One arginine stands out on this surface. It is the only positively charged residue in a site otherwise made of methionines, valines, alanines, a few polar side chains, two glutamates and two aromatics. The target is the DUF4168 domain-containing protein from Spiribacter, and the binder is a three-helix miniprotein of 63 residues. Each mutation's effect was worked out by comparing a structure prediction model's interface scores; neither structures nor outcomes were measured, and whether any of these designs binds is unknown.

Target sequence: MSLSLAALMAASMTAGAQSDGGTDFSDDQIDQFVEAQNEVMEIRNEYVQRIESTEDREEAMALEQEGNEMMVEAVEDTGLNVDTYSSIAQAASENPELAERIQSMMD

Starting binder sequence: MTDEEKIERDIKIALLGFRRNGSYTPFQKALFIFFLLQSGLSPEVAEKGWKRFKERVEELKNQ

This is the structural model for those sequences.
Amino acid sequence: MSLSLAALMAASMTAGAQSDGGTDFSDDQIDQFVEAQNEVMEIRNEYVQRIESTEDREEAMALEQEGNEMMVEAVEDTGLNVDTYSSIAQAASENPELAERIQSMMD
Amino acid sequence: MTDEEKIERDIKIALLGFRRNGSYTPFQKALFIFFLLQSGLSPEVAEKGWKRFKERVEELKNQ
Repeated sequence: MSLSLAALMAASMTAGAQSDGGTDFSDDQIDQFVEAQNEVMEIRNEYVQRIESTEDREEAMALEQEGNEMMVEAVEDTGLNVDTYSSIAQAASENPELAERIQSMMD
Repeated sequence: MTDEEKIERDIKIALLGFRRNGSYTPFQKALFIFFLLQSGLSPEVAEKGWKRFKERVEELKNQ
């Protein structure tokens, strides 16, 4: 049965996010998201300041790419993958209670 | 900063990514939305900001 479940999740990934009921994520996944988000926001704040400090568009584009790569690594270091991180964020954008819960857990 | 200024800053940054990659992803949306939420905007206002970004992308594709 577990292999059948994995195949179903893989099919869902190829079709994009399916409706998953907004609160289907485990407490551990939400904890990983919060840990990732704290790191992600720290990286983003640094790179936004550097982007705003340059008048060179090509340098700004390179900084955006570097920041994005560091944020992906930060997400993966918590044990999440980018797709799961993105699914939690989408659910929070549709569910104010989940968004408020996540915000209350962030430092 | 005003809510409008926060949205425009995030759009500018998201457009840098679009210009470099030619696309945007669910991860890019997640970053956009949650930075605005952390800045005090509501989910509805953040989603409107994302819609405005997508409209700007369509303008770029027509150039």

The arginine is the target's Arg44, and in the starting model the binder's Asp10, on helix 1, formed a salt bridge with it. Further along helix 1, Ile13, Leu16, Arg19 and Arg20 ran past the target's Val48, Ile51, Ala60, Met61, Glu64 and Gln65. On helix 2, Phe27 sat among the target's Met71, Val72, Val75, Val82 and Tyr85, while Phe34 and Phe35 covered the stretch from Phe33 to Arg44. Helix 3 contributed little. This design was the first reference.

## Step 1: I13Q and R19N

Both mutations fell on helix 1. Ile13 had packed against the target's Val48. Arg19 had rested on Met61, with its positive charge close to that of the target's Arg57. The pair was predicted to underperform the reference by a wide margin, so the reference stayed. Gln13 still lay against Val48, but Asn19 held no steady contact, and the binder's Lys29 lost its hydrogen bond to Gln90. A polar glutamine probably suits Val48 less well than isoleucine does, though the two mutations cannot be separated.

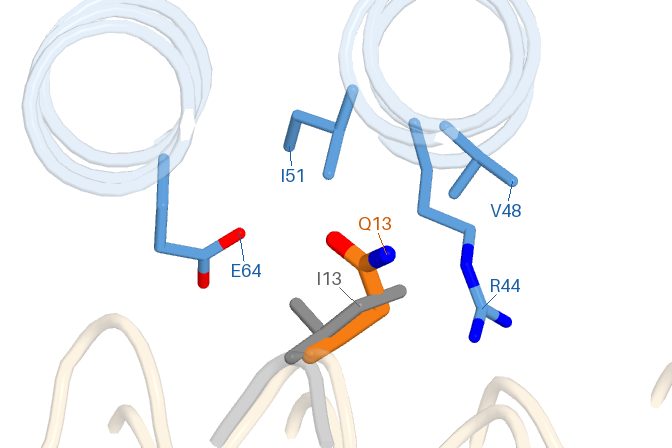
Close-up of I13Q, with the old side chain in gray, the new one in orange and the target's Arg44, Val48, Ile51 and Glu64 in blue. Dashes in these pictures mark polar contacts in a single prediction; the discussion ignores those that don't recur across predictions.

## Step 2: Q28P

Gln28, on helix 2, had made a hydrogen bond to the target's Asn68. With Q28P in place, the binder was predicted to bind the target much worse, and the mutation was dropped. The model could not settle on a reliable placement for the variant, so its contacts cannot be read. Proline's side chain cannot replace the lost hydrogen bond, and its rigidity may also have disturbed the helix.

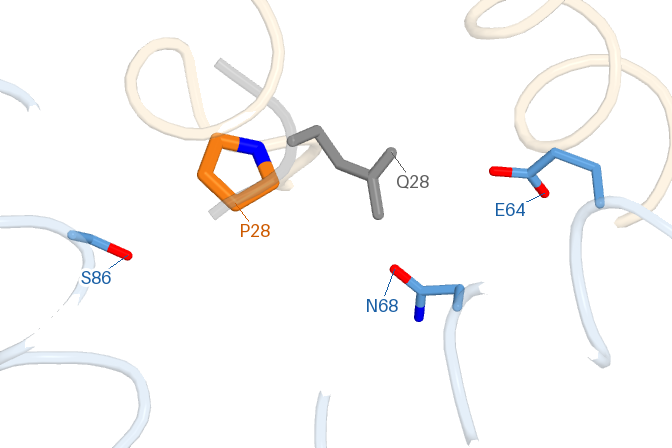
Close-up of Q28P, the variant laid onto the earlier design's pose, with the target's Glu64, Asn68 and Ser86.

## Step 3: F27I

Phe27, on helix 2, had packed on the target's Met71, Val72, Val75, Val82 and Tyr85, and its backbone had hydrogen-bonded to Ser86. Against the reference, the F27I variant was predicted to lose on affinity, and the reference was kept. The binder shifted, leaving Ile27 against Met9 and Gln90 instead. Contacts from Lys29 to Gln90, Ala30 to Tyr85 and Leu31 to Met71 went too. Isoleucine is smaller and not aromatic, so it probably filled the greasy pocket too poorly to hold the helix there.

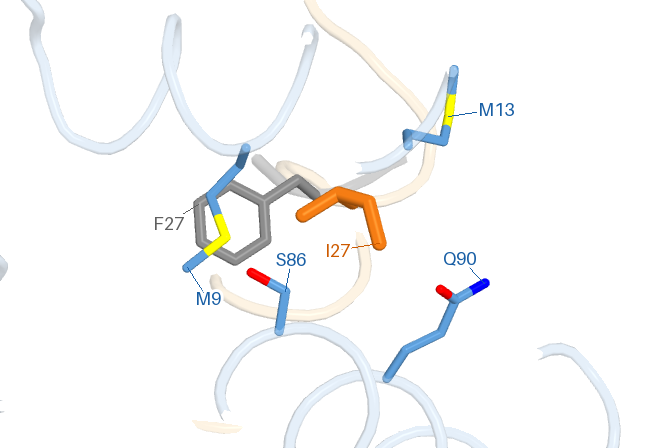
Close-up of F27I, the old binder laid onto the new pose, with the target's Met9, Met13, Ser86 and Gln90.

## Step 4: D10V and L16M

Asp10 had held the salt bridge to the target's Arg44, and Leu16, two turns further along helix 1, had packed on Ile51, Ala60 and Glu64. The double variant was predicted to bind the target far more loosely than the reference, which therefore stood. Val10 found no steady partner, and Met16 kept only Ala60. Arg20 also came away from Gln65. An uncharged valine cannot pair with Arg44, which is a likely part of the loss, but L16M came with it and may share the blame.

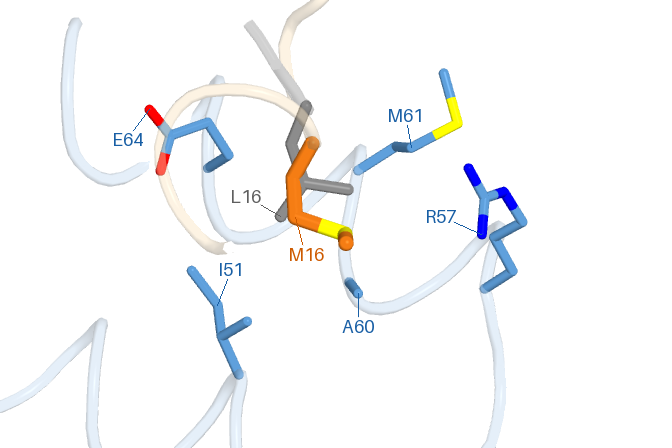
Close-up of L16M, with the target's Ile51, Arg57, Ala60, Met61 and Glu64.

## Step 5: L16K and R20K

Leu16 had its contacts with the target's Ile51, Ala60 and Glu64. Arg20, a turn later on helix 1, had packed on Met61 and Gln65. This pair was predicted to fall short of the reference, and neither mutation was carried forward. Lys16's side chain hydrogen-bonded to the backbone of Ile51, Glu52 and Thr54 while still packing on Ile51, and Ile13 gained Glu52. Lys20, however, held nothing steadily. The new hydrogen bonds apparently did not repay the lost packing; which lysine cost more is unclear.

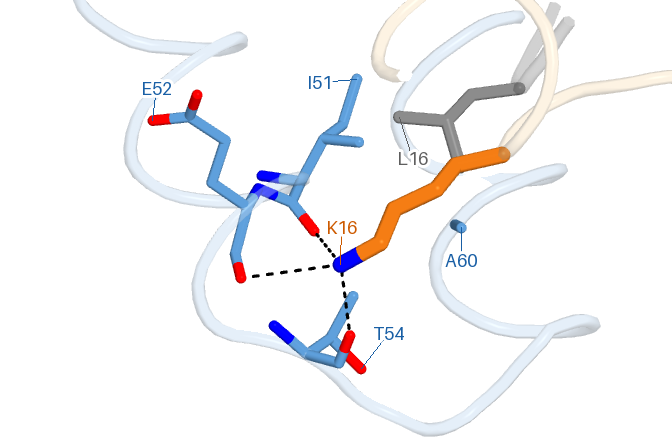
Close-up of L16K, the old binder laid onto the new pose, with the target's Ile51, Glu52, Thr54 and Ala60.

## Step 6: R20A

Here Arg20 was changed alone, from the same starting contacts with the target's Met61 and Gln65. With R20A made, the binder was predicted to bind the target about equally well, and the reference did not change. Ala20 still lay against both residues, and the neighboring Asn21 gained a hydrogen bond to Gln65. Elsewhere, contacts from Leu16 to Ile51, Lys29 to Gln90 and Glu47 to Ser93 were lost. A small, apolar side chain seems to be enough beside Met61, suggesting that the arginine's length and charge added little.

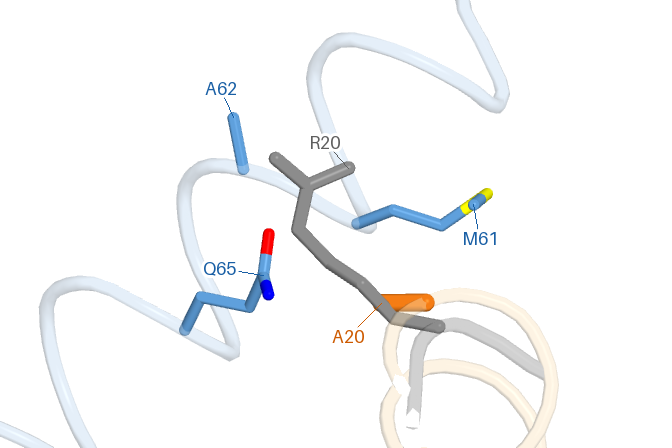
Close-up of R20A, with the target's Met61, Ala62 and Gln65.

## Step 7: A30F

Ala30, on helix 2, had packed on the target's Tyr85. Against the reference, the A30F variant was predicted to lose heavily on affinity, and the alanine was retained. The binder moved, placing Phe30 against Leu8 and Ala89. Phe34 gained Met41, Leu37 gained Leu8 and Pro43 gained Ala11, but Phe27 lost Met71 and Leu16 lost Ile51. The likely reason is size: a phenylalanine needs far more room than the alanine had beside Tyr85.

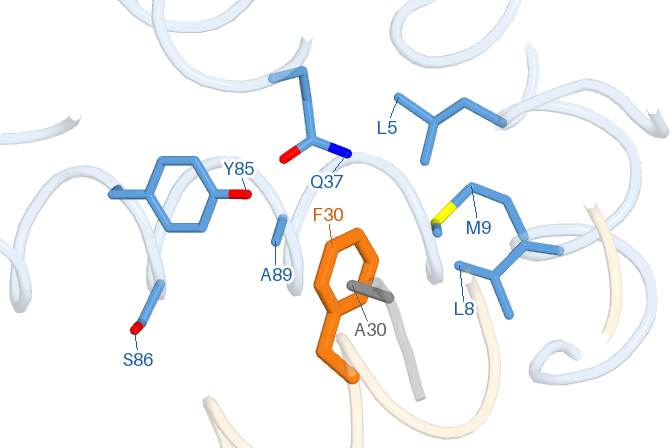
Close-up of A30F, with the target's Leu5, Leu8, Met9, Gln37, Tyr85, Ser86 and Ala89.

## Step 8: G17V

Gly17, on helix 1, had only grazed the target's Glu64. The G17V variant was predicted to bind the target much more loosely than the reference, and glycine stayed. Val17 brushed Ile51 and Glu64 without settling on either. Arg19's backbone gained a hydrogen bond to Glu64 and Gln38 gained one to Gln37, yet Leu16 lost Ala60 and Glu64, and Arg20 lost Gln65. The added bulk probably pushed its neighbors off the target.

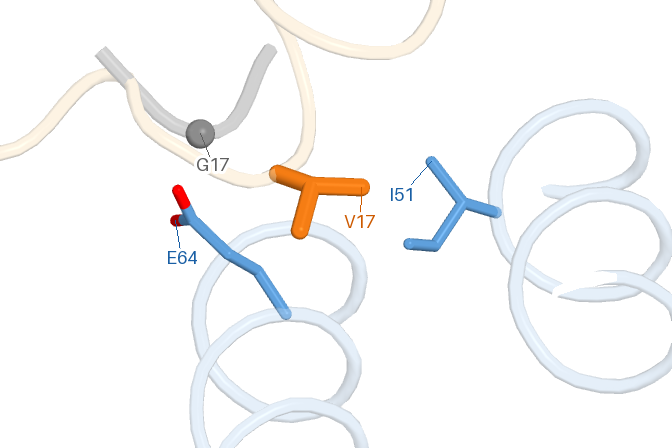
Close-up of G17V, the old binder laid onto the new pose, with the target's Ile51 and Glu64.

## Step 9: L16Q

Leu16 was now changed by itself; it had packed on the target's Ile51, Ala60 and Glu64. The L16Q variant was predicted to match the reference, which was left as it was. Gln16 kept Ala60 and Glu64 but not Ile51, and Arg20 lost Gln65. Glutamine is uncharged and about as long as leucine, which may be why it could take over most of the same contacts at this mixed spot.

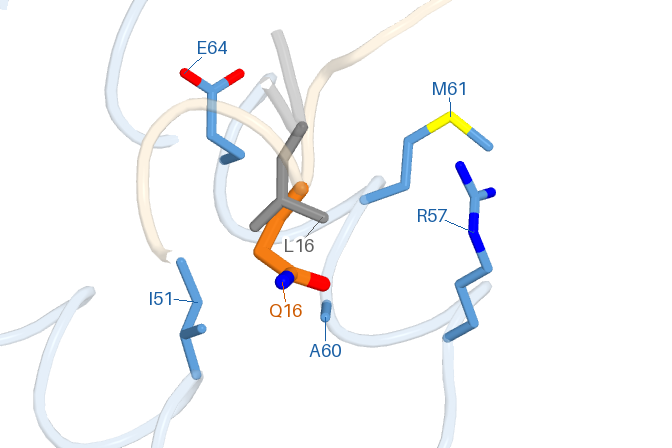
Close-up of L16Q, with the target's Ile51, Arg57, Ala60, Met61 and Glu64.

## Step 10: R19M and K54E

Arg19 had packed on the target's Met61 with Arg57's like charge nearby. Lys54, on helix 3, had touched nothing steadily. With these two mutations made, the binder was predicted to bind the target better, and both were carried into a new reference. Met19 only skimmed Met61, Glu54 remained without a partner, and Leu16 lost Ile51. Contacts therefore did not account for the gain. Removing a positive charge from near Arg57 may have helped, but a contribution from K54E cannot be ruled out.

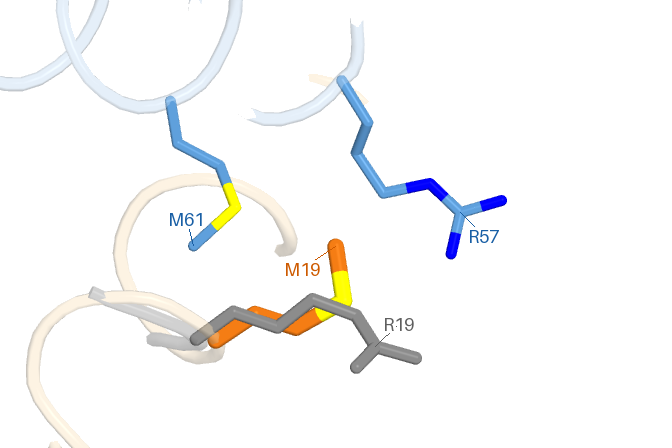
Close-up of R19M, with the target's Arg57 and Met61.

## Step 11: G17S and F35W

In the new reference, Gly17 still only grazed the target's Glu64, while Phe35, on helix 2, packed on Val40, Met41, Arg44 and Met71. Against that reference, the double variant was predicted to lose on affinity, and neither mutation was kept. Ser17 hydrogen-bonded to Glu64 and packed on it. Trp35 held Met41 and Arg44 and added Asn45, but gave up Val40 and Met71, and Leu31 lost Tyr85. Tryptophan may simply have been too large there, though the serine's share is unknown.

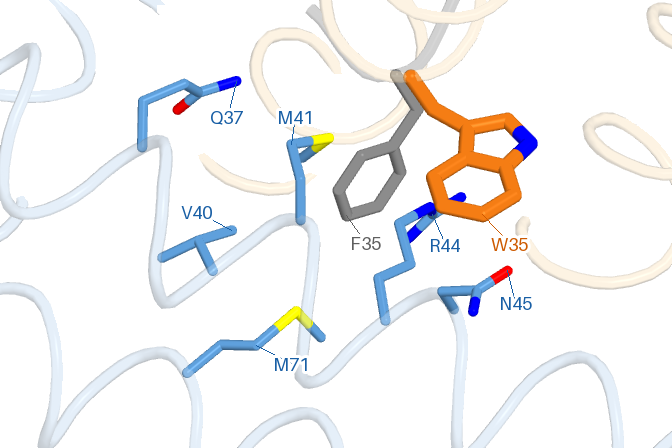
Close-up of F35W, with the target's Gln37, Val40, Met41, Arg44, Asn45 and Met71.

## Step 12: G17M

Gly17 was again the site, with its faint touch on the target's Glu64. The G17M variant was predicted to bind the target far more loosely than the reference, which was retained. The binder shifted: Met17 packed on Tyr47, Val48 and Gly67, and its backbone hydrogen-bonded to Asn68. Meanwhile Leu16 lost Ala60 and Met61. As with valine, a side chain with real bulk probably could not fit without displacing the helix.

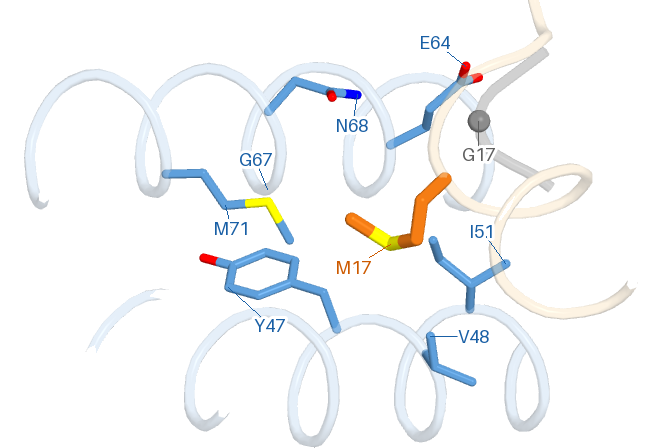
Close-up of G17M, the old binder laid onto the new pose, with the target's Tyr47, Val48, Ile51, Glu64, Gly67, Asn68 and Met71.

## Step 13: L31V

Leu31, on helix 2, had packed on the target's Met71 and Tyr85. The L31V variant was predicted to outperform the reference, and it became the new one. The binder shifted, and Val31 kept Met71 while exchanging Tyr85 for Arg44. Phe34 gained Met41; Phe35 gained Asn45 and Val48 but lost Val40 and Met71. Valine is still greasy but smaller, which may have let the helix settle differently against the target.

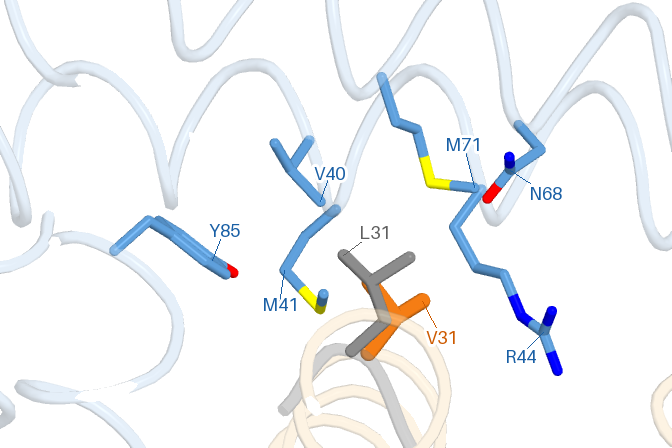
Close-up of L31V, with the target's Val40, Met41, Arg44, Asn68, Met71 and Tyr85.

## Step 14: F34M, L37M and E47N

Phe34, on helix 2, had packed on the target's Gln37, Met41 and Ala89. Leu37, near the end of that helix, and Glu47, on helix 3, had made no steady contact. With all three mutations made, the binder was predicted to bind the target better, and all three were carried forward. Met34 kept every contact of the phenylalanine, Met37 packed on Ser93, and Asn47 came just within reach of it. Ala30 gained Tyr85 and Ser86, and Pro43 gained Ser93. Flexible, greasy methionines may have adapted well here, but no single mutation can claim the gain.

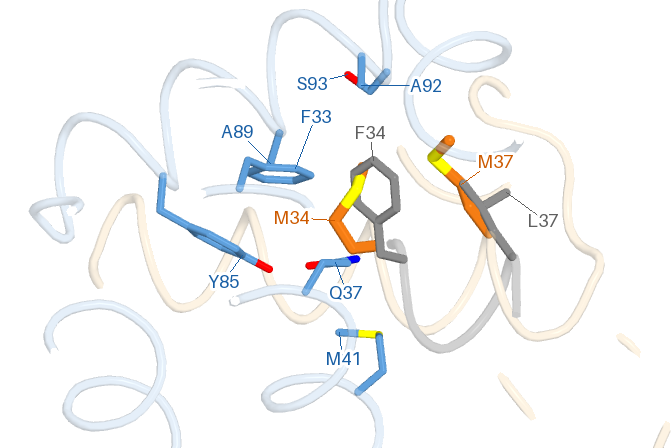
Close-up of F34M and L37M, with the target's Phe33, Gln37, Met41, Tyr85, Ala89, Ala92 and Ser93.

## Step 15: L16Y

Leu16 now packed on the target's Ala60, Met61 and Glu64. Against the reference, the L16Y variant was predicted to tie on affinity, and leucine stayed. Tyr16 kept all three contacts and added Ile51 and Arg57. Why the broader contact brought no predicted gain is not evident from the model.

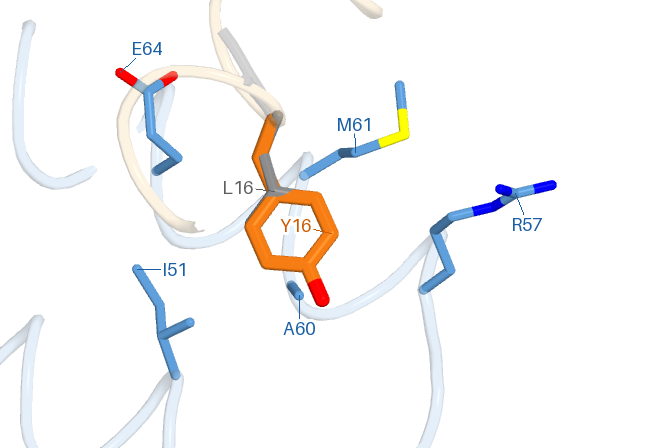
Close-up of L16Y, with the target's Ile51, Arg57, Ala60, Met61 and Glu64.

## Step 16: Q38K

Gln38, toward the end of helix 2, had packed on the target's Met41. The Q38K variant was predicted to bind the target just as the reference did, and glutamine was kept. Lys38 lay against Met41 too. Both side chains are long enough to rest on a methionine, so the added charge apparently made little difference.

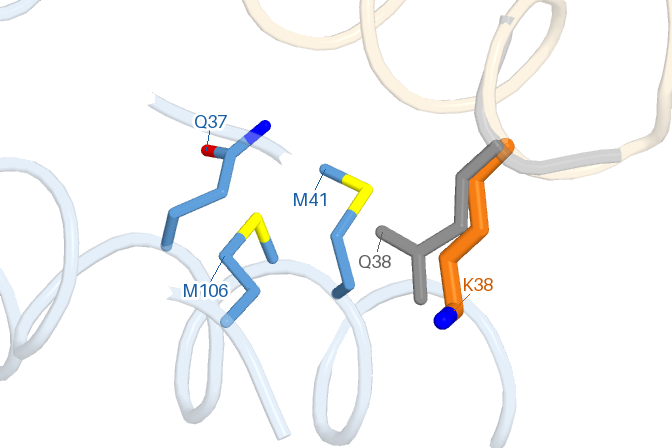
Close-up of Q38K, with the target's Gln37, Met41 and Met106.

## The final design

The best design was the reference from step 14, carrying R19M, K54E, L31V, F34M, L37M and E47N. It was predicted to bind far better than the starting design, with a confidently modelled interface.

Final binder sequence: MTDEEKIERDIKIALLGFMRNGSYTPFQKAVFIMFLMQSGLSPEVANKGWKRFEERVEELKNQ

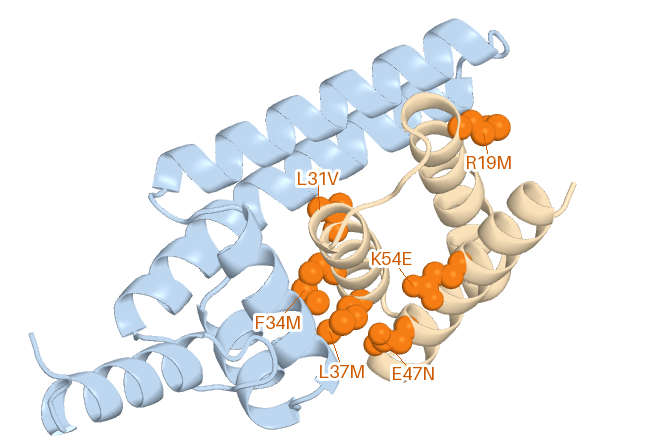
The whole final complex, with the target in pale blue, the binder in pale orange and the side chains that differ from the start as orange spheres.

## What this target wants from a binder

The predictions favored a greasy helix 2 as the core of the interface. Position 27 called for a large aromatic side chain among the target's Met71, Val72, Val75, Val82 and Tyr85; isoleucine was not enough. Position 30, beside Tyr85, favored something small, and position 31 favored valine over leucine. Methionines at 34 and 37 appeared in an improved design, though only together with E47N. Phenylalanine at 35 looked worth keeping, but tryptophan was tried only alongside G17S.

On helix 1, an acidic residue at position 10 is the sensible partner for the target's Arg44, although its loss was never tested alone. A greasy residue at 13 likewise suits Val48, with the same caution. Position 17 favored glycine: valine and methionine each did much worse alone. Position 16 was forgiving, accepting leucine, glutamine or tyrosine, while its lysine and methionine variants were tested only in pairs that did worse. Position 20 accepted alanine. At 19, methionine came with a gain, perhaps by easing the repulsion from Arg57, but K54E was present too.

The predictions advised against proline at 28, bulk at 17 or 30, and a smaller, non-aromatic residue at 27. They also warned against counting contacts alone: several variants gained new ones and were still predicted to bind no better, or worse.